The target was an RGS domain-containing protein from Tetrapoda, with this sequence: MFTDGPMIYKTYLKTEHSDENIEFWLACEAYKKITSQRKRTYVARRLFTNYIQSQAPKEINIDSPVKKAIIRNMQEPTESCFDEAQRIVYMHMERDSYPRFLESKFYQQLKHRLQTGSNISSVR

The starting design was a 69-residue minibinder: MRKLLMMQLFLAVVERFIAQYKEEYRRSKGVEPEEWREFLLDAIRAGQYLARRARRRIRRLEEEIRRAQ

Structure prediction before any mutation:
């Protein structure tokens, strides 16, 4: 088990600007459980301003048609209005971010340290 | 082996997300609307559910690798 794995992967995601995909994906899981339309509307609009609108602080990479469909739903957001965007960001993570991490210098350094084993007890 | 590492990385990200949302929940007391605070709790619970599922899958993958040896 990689004791440094979470830290190394976190650093890799920051370097690649990919960590907002996971954050959005998990937020969508929680969003789908909202039953009050008042709460749904508030949360949907906040997710929109944080992740979807152009130049959002954590803008995810989605196609213009998907973004336009979400915009149309912001007047009365539905339970499913982010579903397609959620699927797309998961696909980016599975098909792009993980494979590139496995080929990265970050992962190679982690793998090398585990193979040598000699510095684990001397972590400072 | 590739599947096991991918699940371990997924779990690490989910655990980081849980920690970040817990901190935001703590900071939001008296500052953010109740709708947002309840959403943060729901997001934390969703993350915890996914973490439990990931841990079970990791144990299964580890067992499969051990049996293949």
């Amino acid at each position: 088990m990689f004791t440094d794995g979470p830290m190394i992967y976190k650093t890799y995601l920051k370097t690649e600007h990919s960590d907002e995909n996971i954050e959005f994906w998990l937020a969508c899981e929680a969003y789908k459980k909202i039953t009050s339309q008042r709460k749904r509307t508030y949360v949907a609009r906040r997710l929109f301003t944080n992740y979807i609108q152009s130049q959002a602080p954590k803008e995810i990479n989605i196609d213009s048609p998907v973004k336009k469909a979400i915009i149309r739903n912001m007047q009365e957001p539905t339970e499913s209005c982010f579903d397609e965007a959620q699927r797309i960001v998961y696909m980016h993570m599975e098909r792009d971010s993980y494979p590139r991490f496995l080929e990265s210098k970050f992962y190679q350094q982690l793998k090398h340290r585990l193979q040598t084993g000699s510095n684990i007890s001397s972590v400072r | 082996m590739r599947k096991l590492l991918m699940m371990q990385l997924f779990l690490a990200v989910v655990e980081r997300f849980i920690a970040q949302y817990k901190e935001e929940y703590r900071r939001s007391k008296g500052v953010e609307p109740e709708e947002w605070r309840e959403f943060l709790l729901d997001a934390i619970r969703a993350g915890q559910y996914l973490a439990r599922r990931a841990r079970r899958r990791i144990r299964r993958l580890e067992e499969e690798i051990r049996r293949a040896q």

The site lay mostly on target helices, and the binder met it with two helices joined by a loop. The first binder helix laid Leu5, Met6, Leu9, Val13 and Phe17 along a largely hydrophobic surface that included target Tyr9, Ile22, Leu26, Tyr98 and Phe101. On the second, binder Phe39 sat among target Ala27, Ala30, Tyr31, Val43 and Leu47, while nearby acidic side chains paired with target Arg38, Lys39 and Arg46.

Every structure and outcome here was computed, and nothing was measured in the laboratory. Each round mutated the baseline, meaning the best design up to that point, and was judged against it.

## Round 1: positions 2, 16 and 39

Mutating binder Arg2 to Gln, Arg16 to Leu and Phe39 to Glu was predicted to impair binding. The variant could not be placed reliably on the target, so only the old contacts offered clues. Arg16 had formed a salt bridge with target Asp19, and Phe39 had filled the hydrophobic patch around target Val43 and Leu47. Burying a carboxylate there would probably be costly, although no mutation was tested alone.

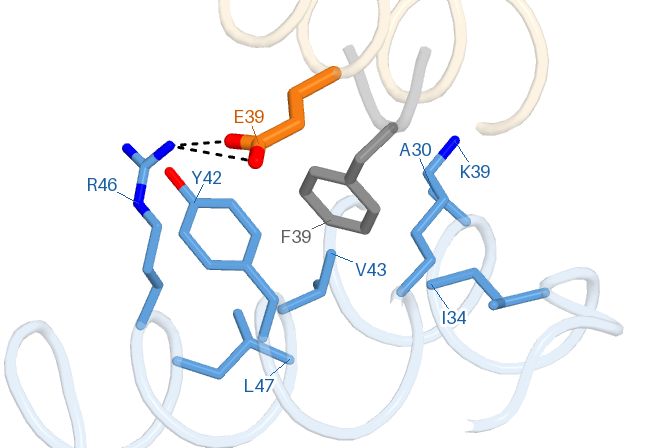
Binder Phe39 to Glu, with the old side chain in gray, the new one in orange, and target residues including Ala30, Val43 and Leu47 in blue. These views use one predicted model apiece and draw its polar contacts as dashes; the description keeps to bonds found in a majority of the models.

## Round 2: positions 17, 35 and 46

A binder carrying Phe17 to Arg, Glu35 to Trp and Ala46 to Lys scored far below the baseline. Its modelled placement was too uncertain to interpret. Previously, Phe17 had rested on target Glu23 and Leu26, Glu35 had paired with target Arg38, and Ala46 had only grazed the surface. Losing an aromatic contact and a salt bridge together was a plausible cause.

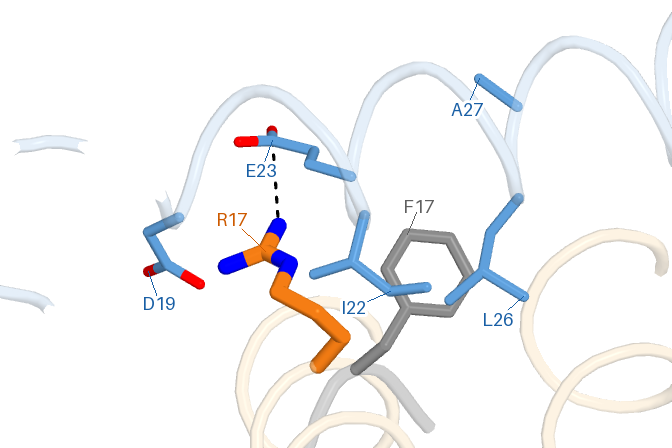
Binder Phe17 to Arg, beside target Ile22, Glu23 and Leu26.

## Round 3: positions 10, 17 and 33

With Phe10 to Met, Phe17 to Met and Pro33 to Trp, the binder came out far behind in the prediction. Again no dependable complex emerged. The first helix exchanged two rigid rings for flexible chains, and the loop lost a proline that had leaned on target Tyr42. Poorer packing or a looser loop could have been responsible, and the starting design remained the baseline.

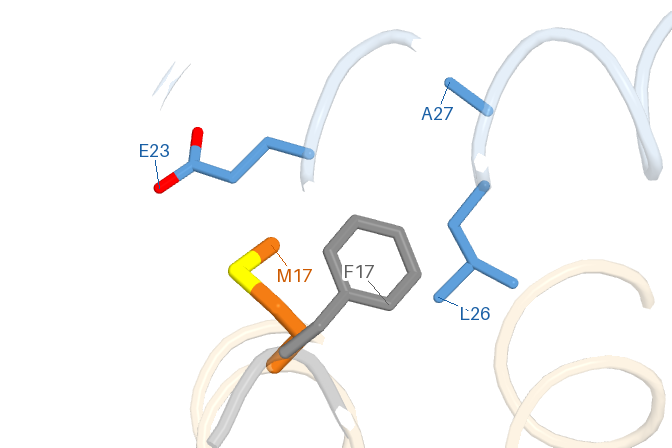
Binder Phe17 to Met, with target Glu23, Leu26 and Ala27.

## Round 4: position 9

Binder Leu9 to Met left predicted binding about the same. Methionine kept the leucine's contacts with target Tyr9 and Phe101 and also reached Gly5, while the distant salt bridge from binder Asp42 to target Lys39 disappeared. One medium-sized hydrophobic side chain apparently stood in for another, and leucine was retained.

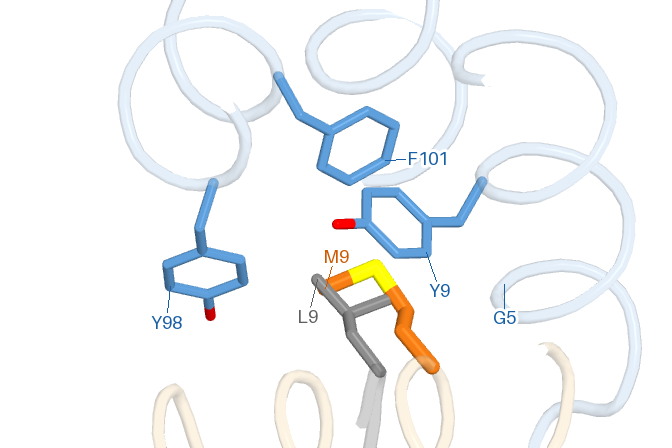
Binder Leu9 to Met, among target Gly5, Tyr9, Tyr98 and Phe101.

## Round 5: position 50

Changing binder Leu50 to His was expected to enhance affinity greatly. From its place on the second helix, leucine had touched only target Trp25. Histidine kept that contact, added target Leu26 and Glu29, and formed a hydrogen bond with Glu29. An imidazole ring offers both a flat face and a hydrogen-bond donor, which probably suited a spot where an aromatic residue adjoined an acid.

Contacts also changed along the first helix, where binder Arg2 gained packing and a backbone hydrogen bond with target Tyr98. The His50 variant became the baseline.

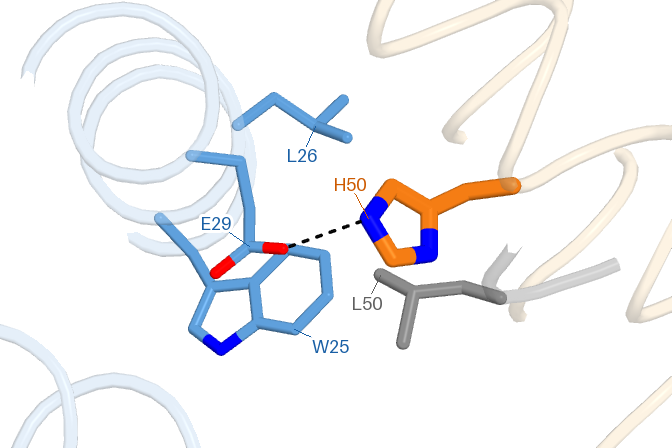
Binder Leu50 to His, next to target Trp25, Leu26 and Glu29.

## Round 6: position 9

Binder Leu9 to Trp scored about level with the baseline. Leucine had by now been lying against target Tyr9, Leu13 and Tyr98. The indole gave up Leu13 but reached target Met93, Ser97 and Phe101. As with methionine, a wider reach brought no clear advantage, suggesting that this position tolerated hydrophobic side chains of several sizes. Leu9 stayed.

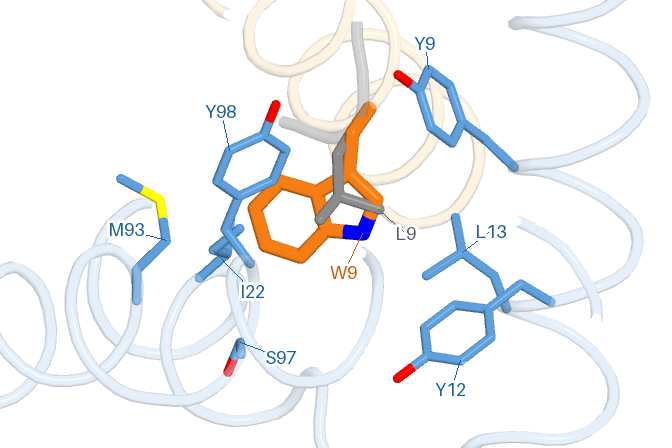
Binder Leu9 to Trp, with target residues including Tyr9, Met93, Ser97 and Tyr98.

## Round 7: position 43

The binder mutation Ala43 to Met came out ahead in the prediction. Alanine, one helical turn from binder Phe39, had scarcely reached target Ala30, whereas methionine lay across target Leu26, Ala27 and Ala30. Alanines on a target helix leave room above them, and a long, flexible nonpolar chain probably filled that space. Met43 was carried forward with His50.

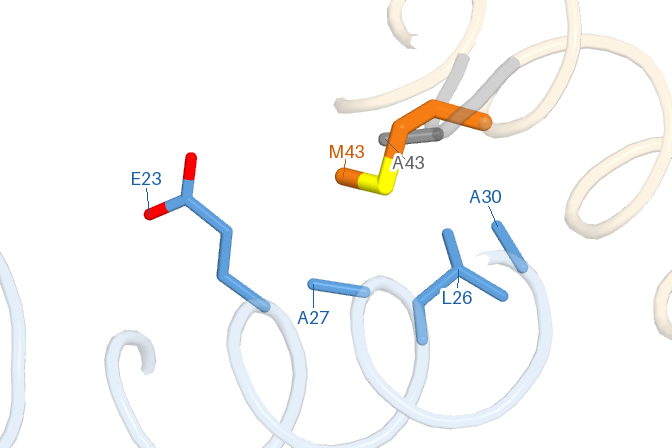
Binder Ala43 to Met, facing target Glu23, Leu26, Ala27 and Ala30.

## Round 8: position 5

Shortening binder Leu5 to Val made no appreciable difference to expected affinity. Near the start of the first helix, the side chain traded contact with target Tyr98 for target Phe101, Leu102 and Tyr107. The two hydrophobic arrangements seemed roughly equivalent, and the baseline was unchanged.

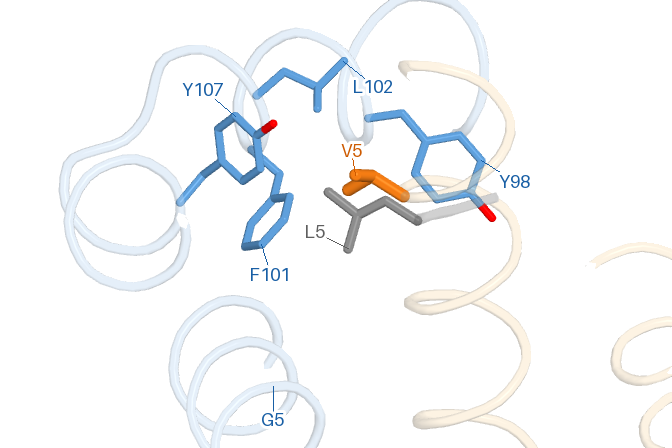
Binder Leu5 to Val, near target Tyr98, Phe101, Leu102 and Tyr107.

## Round 9: positions 2, 16 and 47

Together, binder Arg2 to Val, Arg16 to Tyr and Gly47 to Phe were predicted to impair binding severely. Val2 touched target Leu102 but lacked the backbone hydrogen bond to target Tyr98. Tyr16 stayed against target Lys10 without the salt bridge to Asp19, and Phe47 pressed on target Glu23 and Leu26, where glycine had made almost no contact.

The binder also moved on the target, and its Phe10 and Phe17 lost contacts with target Trp25 and Ile22, respectively. A bulky ring in place of glycine may have displaced it, but the three effects could not be separated.

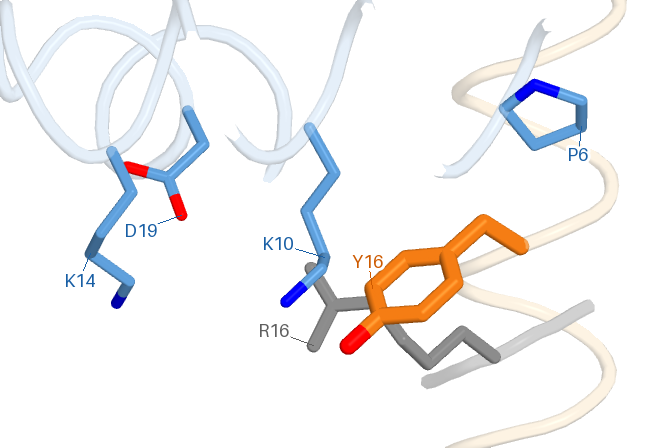
Binder Arg16 to Tyr, with target Pro6, Lys10, Lys14 and Asp19.

## Round 10: position 8

Predicted binding was essentially unchanged by binder Gln8 to Arg. Glutamine had only brushed target Pro6, and arginine found no lasting partner. A long polar side chain at the edge of an interface can remain in water, which may explain the indifference. The mutation was not kept.

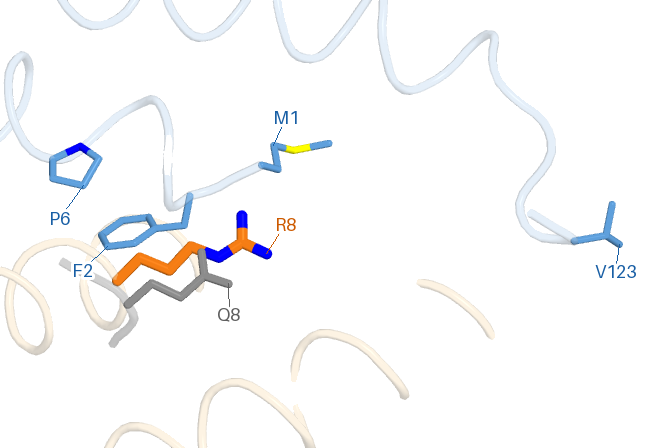
Binder Gln8 to Arg, shown with target Met1, Phe2, Pro6 and Val123.

## Round 11: position 6

Binder Met6 to Lys came out about even with the baseline in the prediction. Lysine preserved the packing against target Glu94 and Tyr98, adding a salt bridge to the former and a backbone hydrogen bond to the latter. Charged groups must shed some water to pair, and that cost may have cancelled the gain. Met6 was retained.

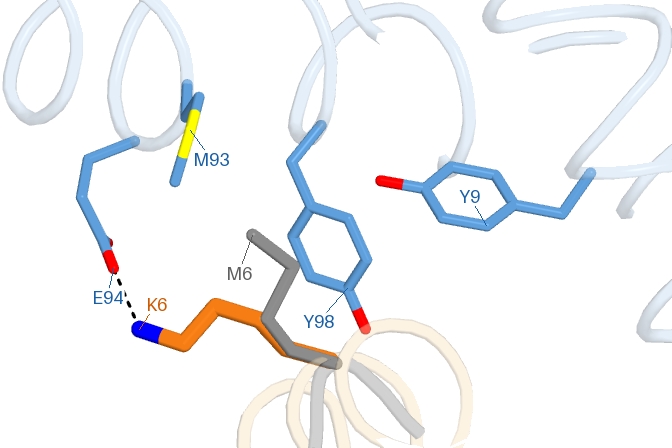
Binder Met6 to Lys, beside target Met93, Glu94 and Tyr98.

## Round 12: positions 10, 43 and 65

The combination of binder Phe10 to His, Met43 to Glu and Ile65 to Thr was expected to reduce affinity. His10 still touched target Trp25 and gained a hydrogen bond to target Tyr98, while position 65 had no stable contact in either form. Glu43 kept only target Ala27, losing Leu26 and Ala30, and the binder settled differently. A charge on that nonpolar patch was a likely liability, though it was not tested separately.

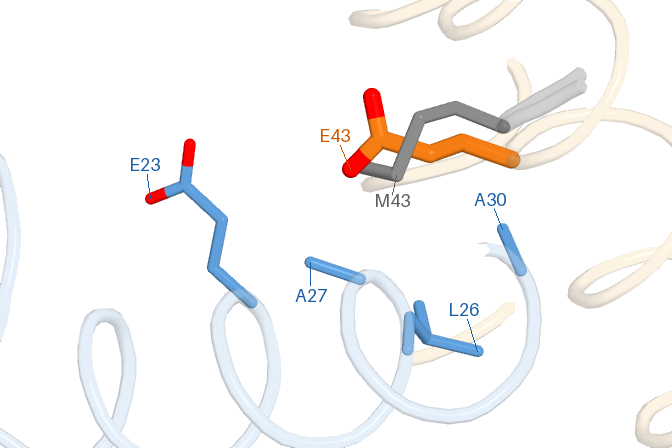
Binder Met43 to Glu, opposite target Glu23, Leu26, Ala27 and Ala30.

## Round 13: positions 5, 13 and 16

A binder with Leu5 to Val, Val13 to Gln and Arg16 to Ile scored above the baseline. Val13 had contacted only target Ile22, whereas the longer glutamine also reached target Leu13 and Tyr98 and hydrogen-bonded to the tyrosine. Ile16 gave up the salt bridge to target Asp19, but it packed against target Lys10 and Leu13 and no longer held a positive charge near that lysine. Val5 lay against target Phe101 and Leu102 as the binder shifted.

Because Leu5 to Val alone had been neutral, the gain probably involved position 13, position 16 or the combination. All three mutations entered the baseline.

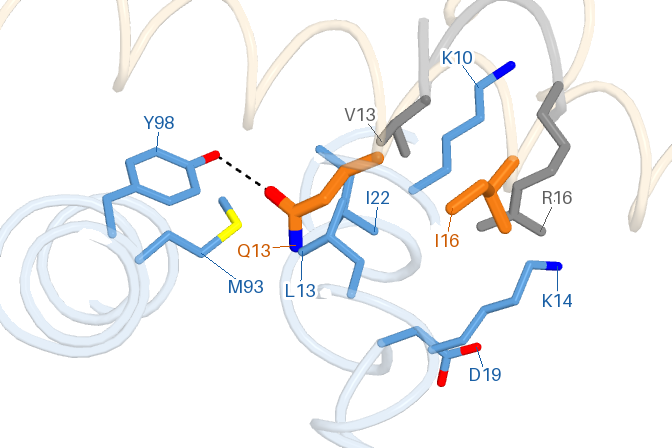
Binder Val13 to Gln and Arg16 to Ile, with target residues including Lys10, Leu13, Asp19, Ile22 and Tyr98.

## Round 14: position 13

Binder Gln13 to Leu came out behind in the prediction. Leucine made ample contact with target Tyr9, Lys10, Leu13 and Ile22, but lost both the packing and the hydrogen bond with Tyr98. Binder Val5, Gln8 and Leu9 also lost contacts. This single mutation suggested that the polar link to the tyrosine was worth more than added hydrophobicity, and Gln13 stayed.

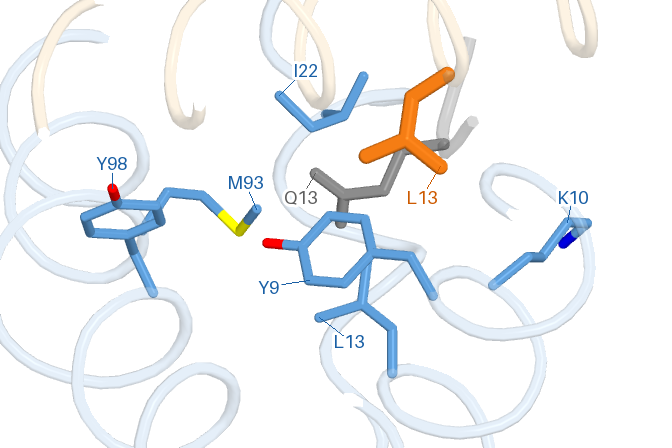
Binder Gln13 to Leu, among target Tyr9, Lys10, Leu13, Ile22 and Tyr98.

## Round 15: position 20

Expected affinity held roughly steady with binder Gln20 to Lys. Glutamine had hardly engaged target Asp19 and Glu23, and lysine formed salt bridges with both. It also approached target Lys58, so repulsion and the cost of shedding water may have offset the attraction. The baseline kept Gln20.

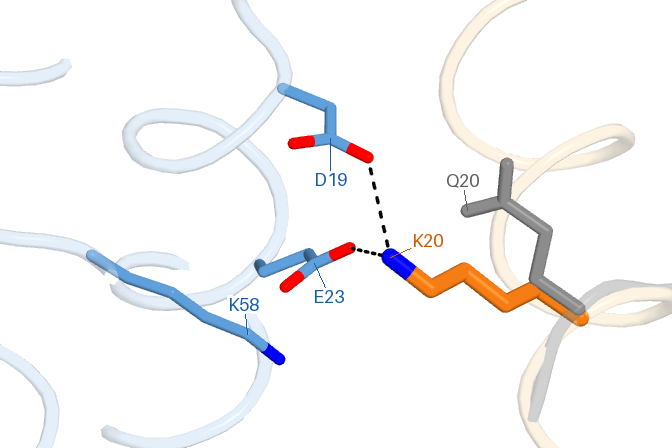
Binder Gln20 to Lys, near target Asp19, Glu23 and Lys58.

## Round 16: position 21

Binder Tyr21 to Asn scored about the same as the baseline. Tyrosine had rested on target Glu23 and hydrogen-bonded to both it and target Lys58, while asparagine made no persistent contact. The contacts did not explain why this loss cost so little. Tyr21 remained in place.

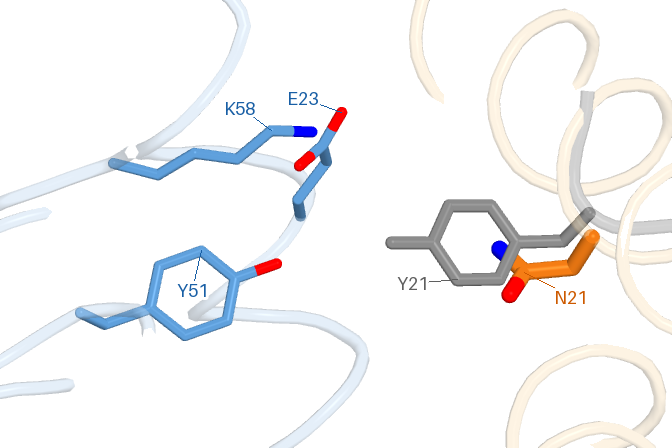
Binder Tyr21 to Asn, with target Glu23, Tyr51 and Lys58.

## Round 17: positions 2, 13 and 20

Mutating binder Arg2 to Glu, Gln13 to Phe and Gln20 to Glu was predicted to impair binding. Glu2 lost the contact with target Leu102, and Glu20 brought a negative charge close to target Glu23. Phe13 still met target Leu13 and Ile22 but no longer engaged Tyr98. That loss echoed the leucine result at position 13, although either new acid could also have contributed.

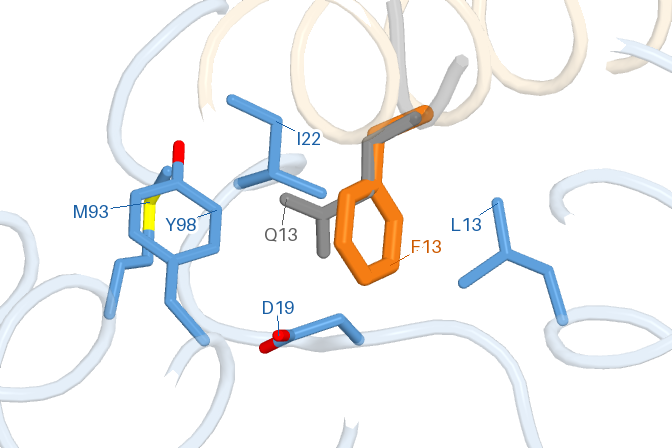
Binder Gln13 to Phe, beside target Leu13, Ile22 and Tyr98.

## The overall best design

The best design was the round 13 variant, with this sequence: MRKLVMMQLFLAQVEIFIAQYKEEYRRSKGVEPEEWREFLLDMIRAGQYHARRARRRIRRLEEEIRRAQ

It carried Leu5 to Val, Val13 to Gln, Arg16 to Ile, Ala43 to Met and Leu50 to His. It scored far above the starting design, and its interface was predicted with confidence.

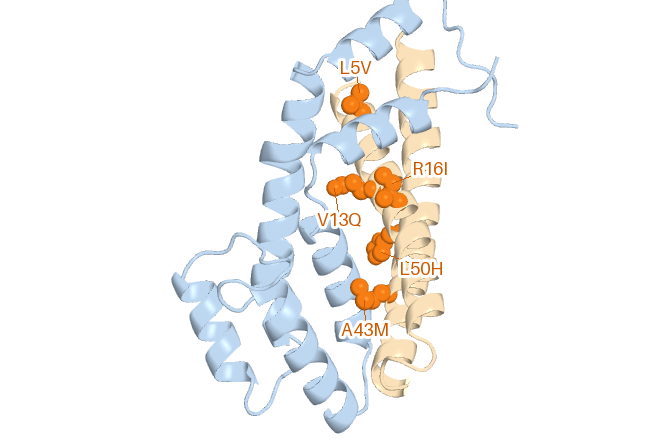
The whole final complex, with the target in pale blue, the binder in pale orange, and side chains that differ from the start as orange spheres.

## What the predictions favored

The predictions favored a hydrophobic binder face with a few well-placed polar side chains. The clearest preferences were for histidine at binder position 50, packing against target Trp25 and hydrogen-bonding to Glu29, and glutamine at position 13, hydrogen-bonding to target Tyr98. Position 43 did best with a long nonpolar chain near target Ala27.

Binder Leu9, Phe10, Phe17, Trp36 and Phe39 supplied much of the remaining modelled packing, and binder Glu32, Glu38 and Asp42 paired with target Arg46 or Lys39. Binder positions 5 and 9 accepted other hydrophobic residues, and isoleucine fitted at 16, though it was only tested alongside other mutations. Extra salt bridges from positions 6 and 20 brought no clear predicted benefit.

The predictions argued against replacing binder Gln13 with a purely hydrophobic side chain. Less firmly, since the evidence came from combined mutations, they disfavored acids at binder positions 39 and 43, removal of the ring at 17, and a bulky residue at 47.